How do you grip a protein surface that bristles with positive charge? The site considered here, on an endonuclease VII domain-containing protein from Micromonosporaceae, is a stretch of helices and loops crowded with arginines. Their long, flexible side chains can pair with acids or lie against rings, but they are also comfortable in water, and a binder has to compete with that.

The target sequence: MDSSSAVKICMTCKKSKGLSSFGRDRHQPDGKDRRCRDCARRQRRPYDPVREAARKYGISVARYNEALAEQNGACAICRRPPARGVLVVDHCHESGLFRGLICGTHNIGIGLLGDSLTTLLKARRYLEGGGREE

The starting design, an 81-residue minibinder: MPEYSESEIAEIAEELAEDIREYLEEYDLDEQAASVQVRPVERNGKPSVAVDVLGVSYYPPANVDIDDLDDVAHWILFKLQ

A model of the two together, with the target as the first chain:
């Protein structure tokens, strides 16, 4: 069947449009969304980066927001709000327990240093030595 | 149906690519949007998709519904930001 010749009435705008104007919905008898793509676009759910962070790290949005409030909206390490997006959920590797919300940059940095207090202390001592005069 | 046929996944991939591009353009990610490709792949023995953005492949985890445009688009937006 040539889908370009078949039509469907959008439940939202009530216009008759070709089937190519309708997205997939496997739960519908015809496998097509009841809304045309234009109406579906106008009805999109708002993007919520907190919801996505909570989903990625396996905690509730409520727990995430509670931790964020405890930290005054800021990274637990550098005490600045995130430059973009939301703070990353950090867990203690040894206990598996939630540790805090930190910015992506410092999350990567701790990981590159092996999530290791010993290595971090050695890095601190190295930096205390300053530069060399050459 | 919890599992997708090969023809179903190919159709999903084609529709996702167009919808993701529009979504990214709305969030001022035009360069990323221009690069979007969605490919059928196999993950853990089951049909799925890969979303390619600027040459990097992203694979939706099990808790992202690839039949739900908003779900996929929110996930990829989060990965890109």

All structures and outcomes here come from computation, with no affinity measured. Each design applies one or more swaps to the binder that is the running best at that point.

Q: What do E15->Q/N63->D do to the starting design?

A: Predicted binding is about the same, so neither swap is kept. In the binder's first helix, E15 has a salt bridge to target R37 and a hydrogen bond to the backbone of R24. Glutamine loses both but still rests against R24. In a binder loop, D63 meets target R55 just as asparagine does.

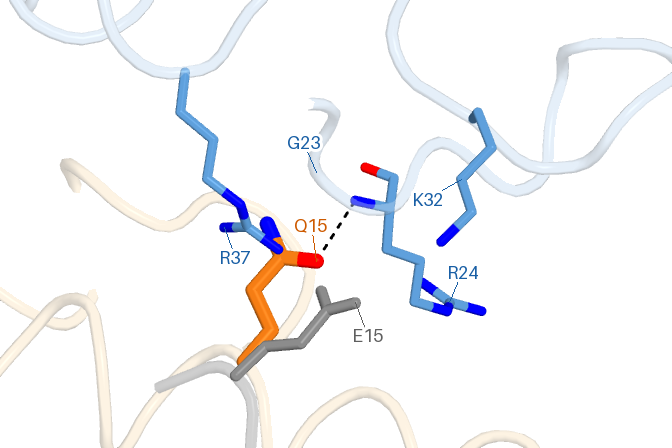
E15->Q near target R24 and R37, with the old side chain gray, the new one orange and target residues blue. These views use one predicted model apiece and draw its polar contacts as dashes; the text follows the consensus of the predictions, so the two can differ.

Q: How does E26->Q/H74->N fare?

A: This design is predicted to bind more tightly and becomes the running best. Binder position 26 gives up a salt bridge to target R44. In the third helix, N74 keeps histidine's contact with target Y47 and E52, while its backbone partner for hydrogen bonding changes from R45 to D48. Binder D70 and D71 also gain salt bridges to target R44 and R45, respectively. The smaller side chain may let this helix settle better, though the swaps are not separated here.

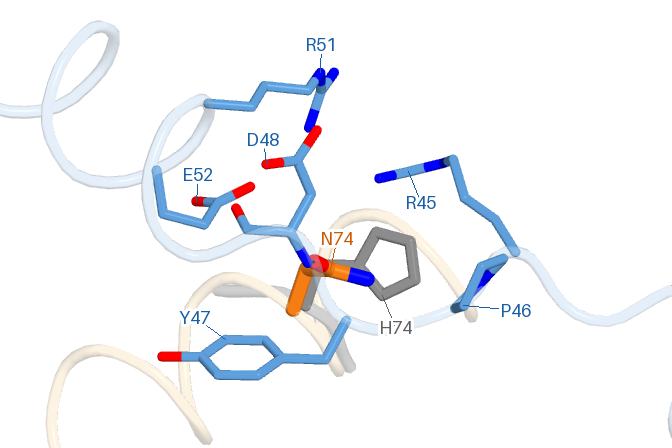
H74->N beside target R45, Y47, D48 and E52.

Q: What happens with D19->W, in the first helix?

A: The swap is expected to enhance affinity, and it is carried forward. Aspartate offers a salt bridge to target R44, whereas tryptophan lies against A40, R41 and R44. Arginine has a hydrocarbon stem and a flat charged tip, both good partners for a broad ring, and covering them is probably worth more than an exposed ion pair.

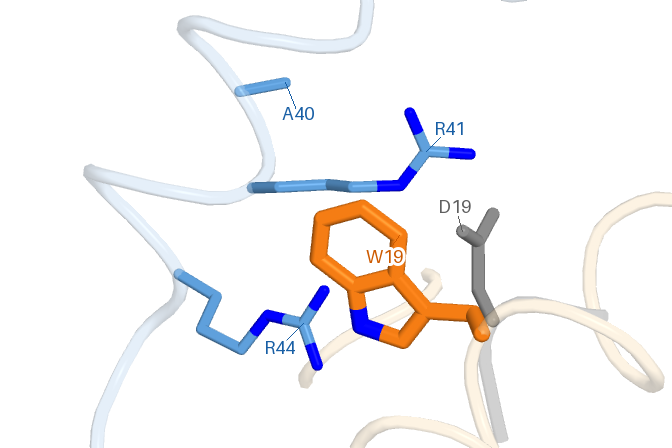
D19->W with target A40, R41 and R44.

Q: What about E3->G/E8->Q/E22->D?

A: Expected affinity hardly moves, and the running best stands. Binder E3 only grazes target R26, so glycine has little to lose. Q8 drops a salt bridge to that arginine, while the shorter D22 still pairs with target R41 and R44. Binder E14 picks up target R24, which may offset the loss.

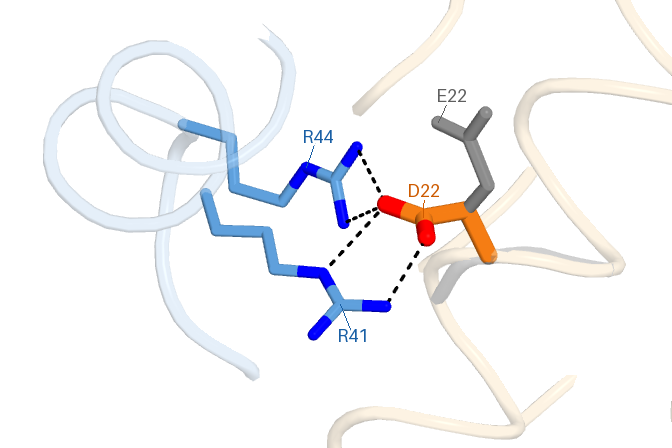
E22->D near target R41 and R44, with the old binder laid onto the new pose.

Q: Where does W19->E/F78->L lead?

A: To a design predicted to bind much more weakly, with no reliable placement on the target. Both swaps remove a ring: W19 from target A40, R41 and R44, and F78, in the third helix, from Y47, E52, A53 and K56. This pair cannot tell us which loss matters more.

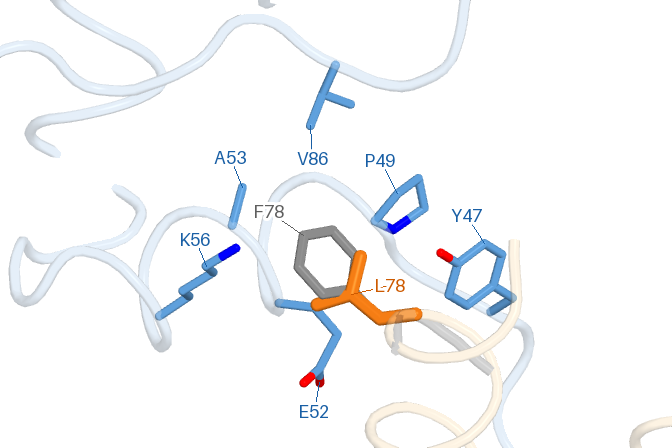
F78->L among target Y47, E52, A53 and K56, with the variant laid onto the earlier design's pose.

Q: And F78->L alone?

A: It is expected to reduce affinity sharply, again leaving no trustworthy model of the complex. Leucine is hydrophobic too, but it is shorter and lacks a flat face, so it probably cannot span the patch from target Y47 to K56. This swap suffices for a collapse like the previous one, leaving the cost of W19->E unknown. The running best keeps F78.

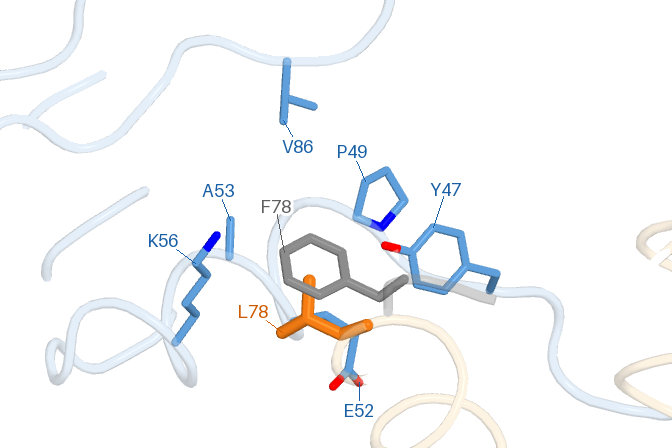
F78->L with target Y47, E52, A53 and K56.

Q: What does reverting with Q26->E do?

A: The prediction is essentially unchanged, so Q26 stays. Glutamate restores the salt bridge to target R44, which glutamine scarcely reaches, to no evident benefit. That points to H74->N as the likelier source of the earlier pair's gain, although the binder has since acquired W19.

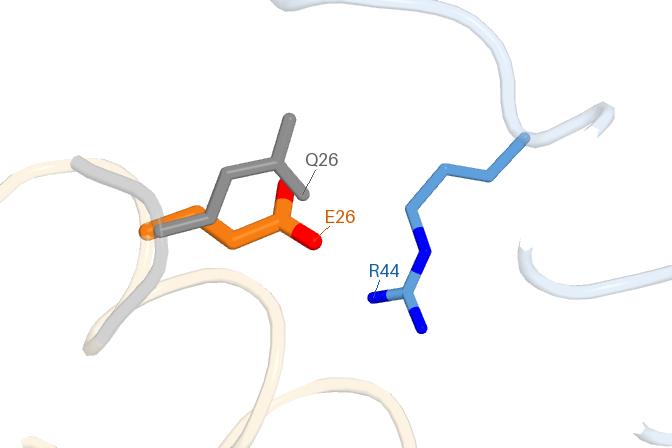
Q26->E beside target R44.

Q: How do E15->Q/D70->E/F78->K work together?

A: The design is predicted to bind far more weakly and is dropped, with no credible docked structure. Binder D70 normally nestles against target R44 and R45, and glutamate adds length there. Lysine at 78 replaces a ring with a positive charge near target K56. Since E15->Q was tolerated earlier and F78->L was not, position 78 is the main suspect, though D70->E may contribute.

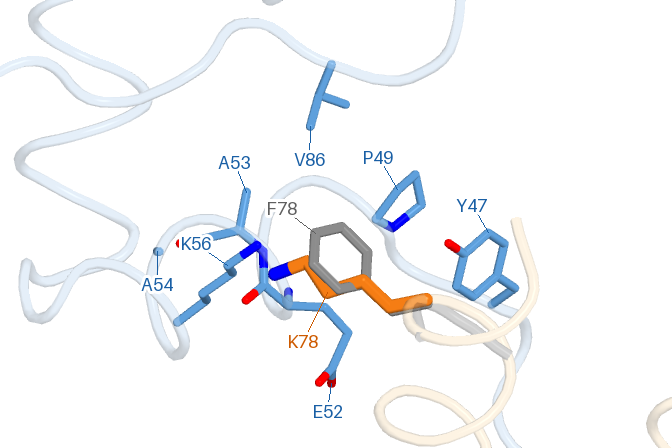
F78->K near target Y47, E52, A53 and K56, with the variant laid onto the earlier design's pose.

Q: What comes of Y23->D/F78->Y/K79->E?

A: Tighter predicted binding, and all three swaps enter the running best. Binder Y23 lies against target R44 and Y47, whereas D23 forms salt bridges with R41 and R44. Y78 keeps a ring on the patch phenylalanine occupied. K79 has no lasting target contact, but E79 pairs with target K56. Better charge matching with the ring preserved is a plausible explanation, though no single swap can take the credit.

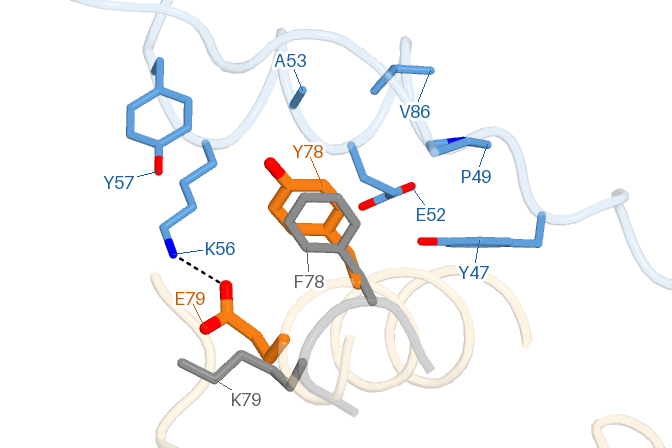
F78->Y/K79->E with target Y47, E52, A53 and K56.

Q: What is the effect of lengthening an amide with N74->Q?

A: Affinity is expected to fall, so N74 remains. Glutamine still touches target Y47 and E52, and trades a hydrogen bond to R44 for bonds to the backbone of R45, P46 and D48. That looks attractive, but binder W19 and D23 each lose an interaction with target R41. Perhaps the extra length disturbs the fit of the first helix.

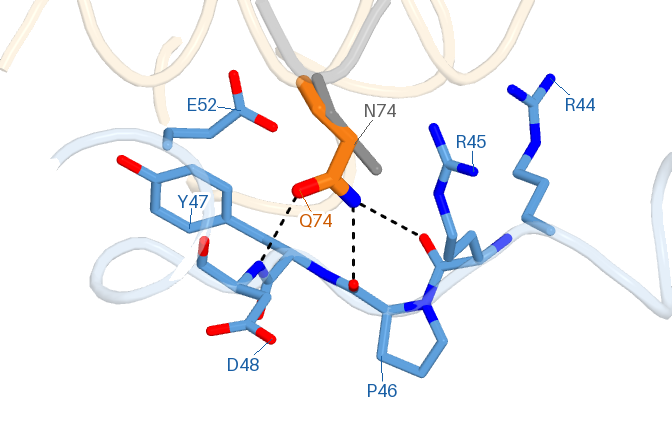
N74->Q alongside target R44 through D48 and E52.

Q: How about D68->E, in the loop before the third helix?

A: This design is predicted to bind more weakly and is set aside. D68 forms a salt bridge with target R45, while E68 finds no stable partner. The charge is identical, so the placement of the carboxylate seems to be what counts.

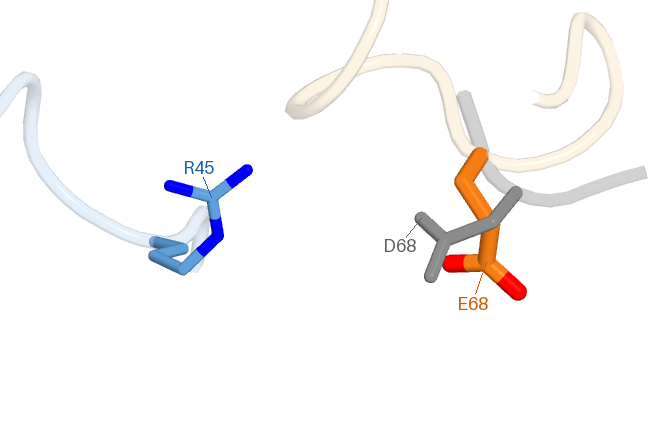
D68->E near target R45.

Q: What do Y4->L/D70->N change?

A: They are expected to reduce affinity, and neither is kept. Binder L4 still leans on target R26, and N70 preserves aspartate's contacts with R44 and R45, including the hydrogen bond to the R45 backbone. These contacts do not explain the decline. Losing a negative charge amid arginines might, as might the salt bridges lost by binder E8 and E11.

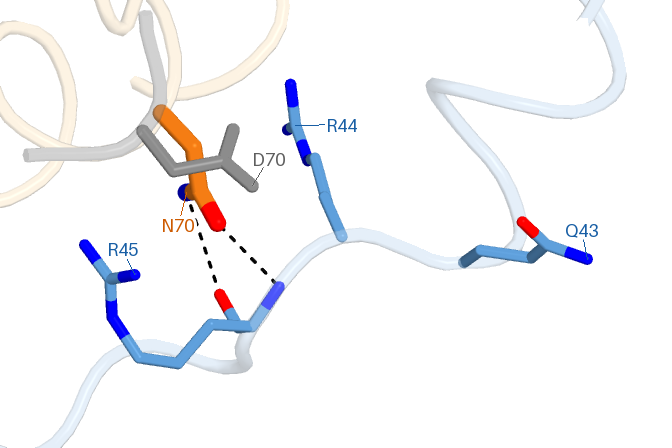
D70->N beside target Q43, R44 and R45.

Q: How does the binder respond to E11->D/D71->Y/L77->Y?

A: Predicted affinity drops steeply, no dependable pose emerges, and the running best is unchanged. The swaps shorten the acid paired with target R24, remove the one paired with R55, and enlarge the residue resting on Y47. Two new tyrosines may crowd the third helix, but the blame cannot be divided.

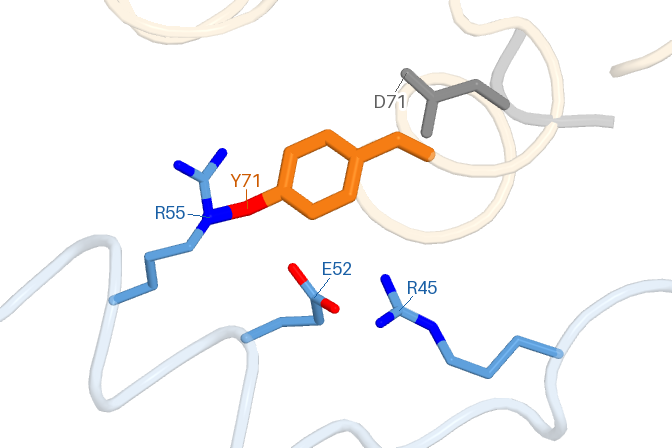
D71->Y near target R45, E52 and R55.

Q: What happens with P2->M/D71->M?

A: The design is predicted to bind much more weakly and is discarded. M2 settles on target R26, which proline only brushes. M71 abandons the salt bridge to target R55 for contact with Y47 and E52, and the binder shifts on the target. Both designs that replace D71 fare badly, suggesting that its charge helps position the binder, though neither changes it alone.

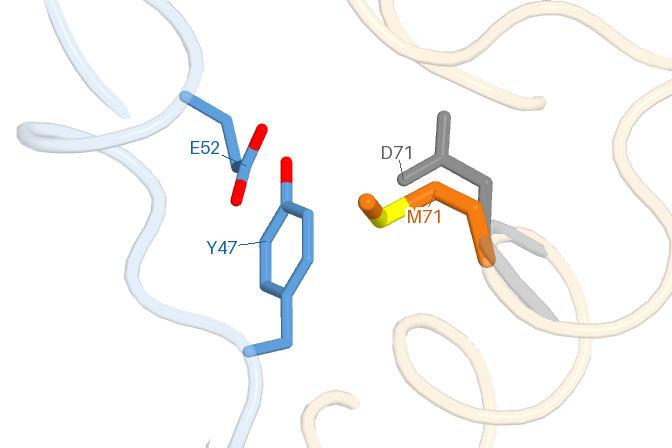
D71->M with target Y47 and E52, the old binder laid onto the new pose.

Q: What about the binder swaps Q26->R/R43->E/L77->I?

A: Predicted binding stays roughly level, and none is adopted. The binder's new R26 sits near the like charge of target R41 without apparent cost. Binder position 43, on a strand, has no steady contact before or after. I77 rests on target Y47 as leucine does, so a similar aliphatic side chain seems acceptable.

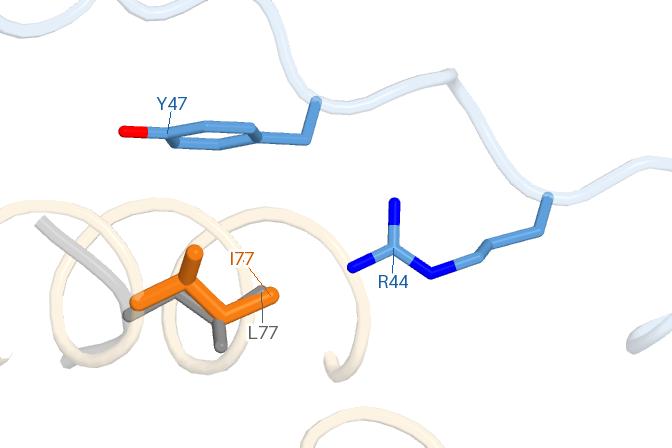
L77->I near target R44 and Y47.

Q: How does D23->F/L77->N turn out?

A: A large loss of affinity is expected, with no convincing bound arrangement, so the design is dropped. Phenylalanine cannot make D23's salt bridges to target R41 and R44, and asparagine puts a small polar group against Y47. Earlier designs dock with tyrosine at 23, which casts more suspicion on L77->N without isolating it.

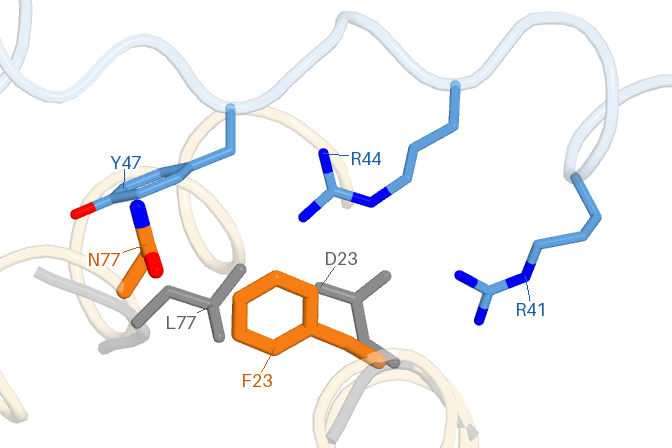
D23->F/L77->N near target R41, R44 and Y47, with the variant laid onto the earlier design's pose.

Q: What do Y4->D/E11->Y/I12->E do near the binder's N-terminus?

A: The binder is predicted to hold on more weakly, and the swaps are left behind. D4 loses tyrosine's contact with target R26, and Y11 loses glutamate's salt bridge to R24. E12 stays against target R24 and adds a salt bridge to R37, apparently too little to compensate. An acid or a ring evidently needs the right position to engage an arginine.

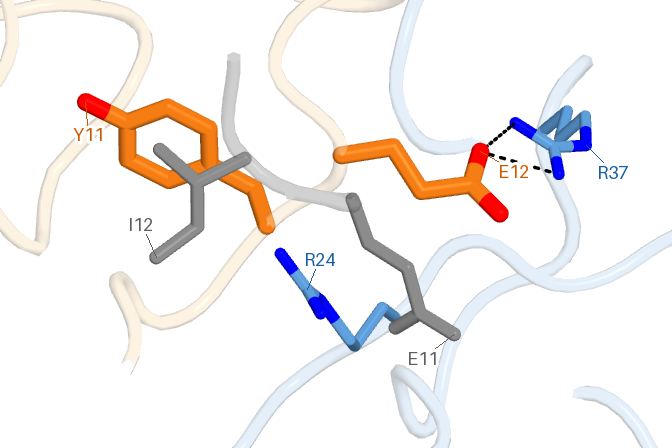
I12->E/E11->Y near target R24 and R37, with the old binder laid onto the new pose.

Q: What is the result of E15->S?

A: Little change in expected affinity, and E15 is retained. Serine gives up glutamate's contacts with target G23, R24 and R37. As with E15->Q, these prove dispensable in the model, possibly because they are exposed to water and neighboring binder residues still hold target R24.

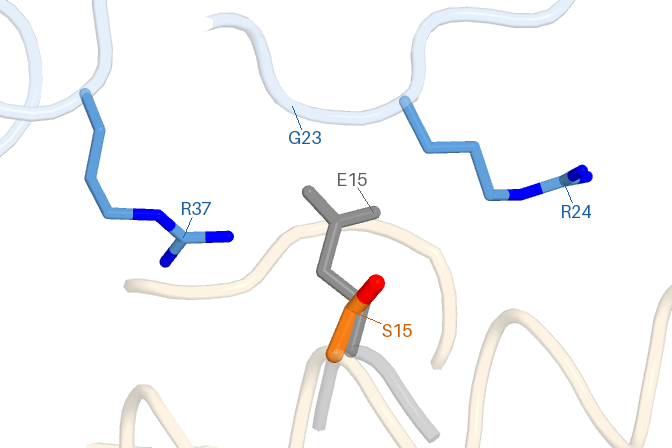
E15->S with target G23, R24 and R37.

Q: And E22->D by itself?

A: It is predicted to bind about as well as the running best, which stays in place. Aspartate keeps the salt bridge to target R41 and also lies against it. Unlike position 68, this spot seems to accept either length of acid.

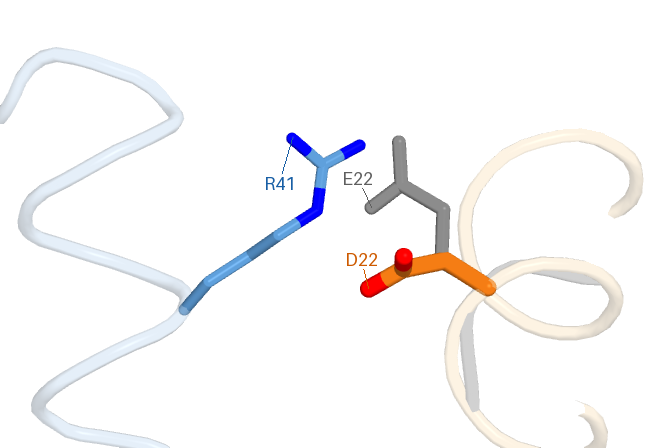
E22->D beside target R41.

The best design overall carries D19->W/Y23->D/E26->Q/H74->N/F78->Y/K79->E. It is predicted to bind much more tightly than the start, with a confidently modelled interface.

Its sequence: MPEYSESEIAEIAEELAEWIREDLEQYDLDEQAASVQVRPVERNGKPSVAVDVLGVSYYPPANVDIDDLDDVANWILYELQ

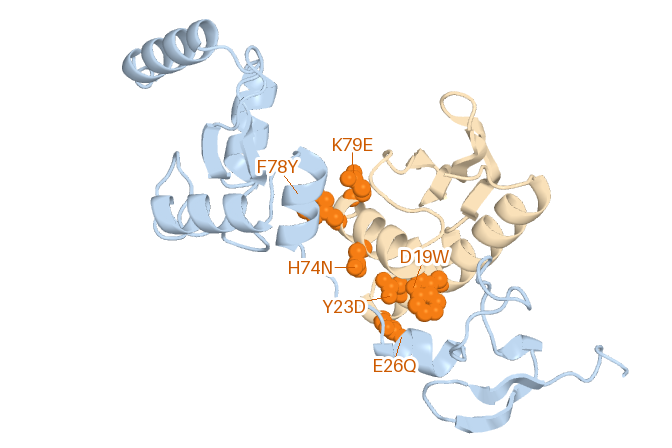
The final complex, with the target pale blue, the binder pale orange and side chains that differ from the start as orange spheres.

So what does this target want? The predictions favor well-placed rings surrounded by acids. The clearest needs are an aromatic at binder position 78, phenylalanine or tyrosine, over target Y47, E52, A53 and K56, and tryptophan at 19 against target A40 and R41. Binder position 74 does best with a compact asparagine, and 77 appears to suit leucine or isoleucine against target Y47.

Among the binder's acids, the predictions favor aspartate at 68 for target R45. On evidence from combined swaps, they also favor D70 by target R44 and R45, D71 for R55, D23 for R41 and R44, and E79 for K56, with Y4 and E11 left to hold target R26 and R24. Binder positions 15, 22 and 26 are more forgiving.

The changes to avoid are removing the ring at 78, lengthening 68 or 74, and probably neutralizing 71 or making 77 bulky or polar. Even on a surface this positive, an extra salt bridge need not improve predicted binding, and the shape and reach of a side chain appear to matter as much as its charge.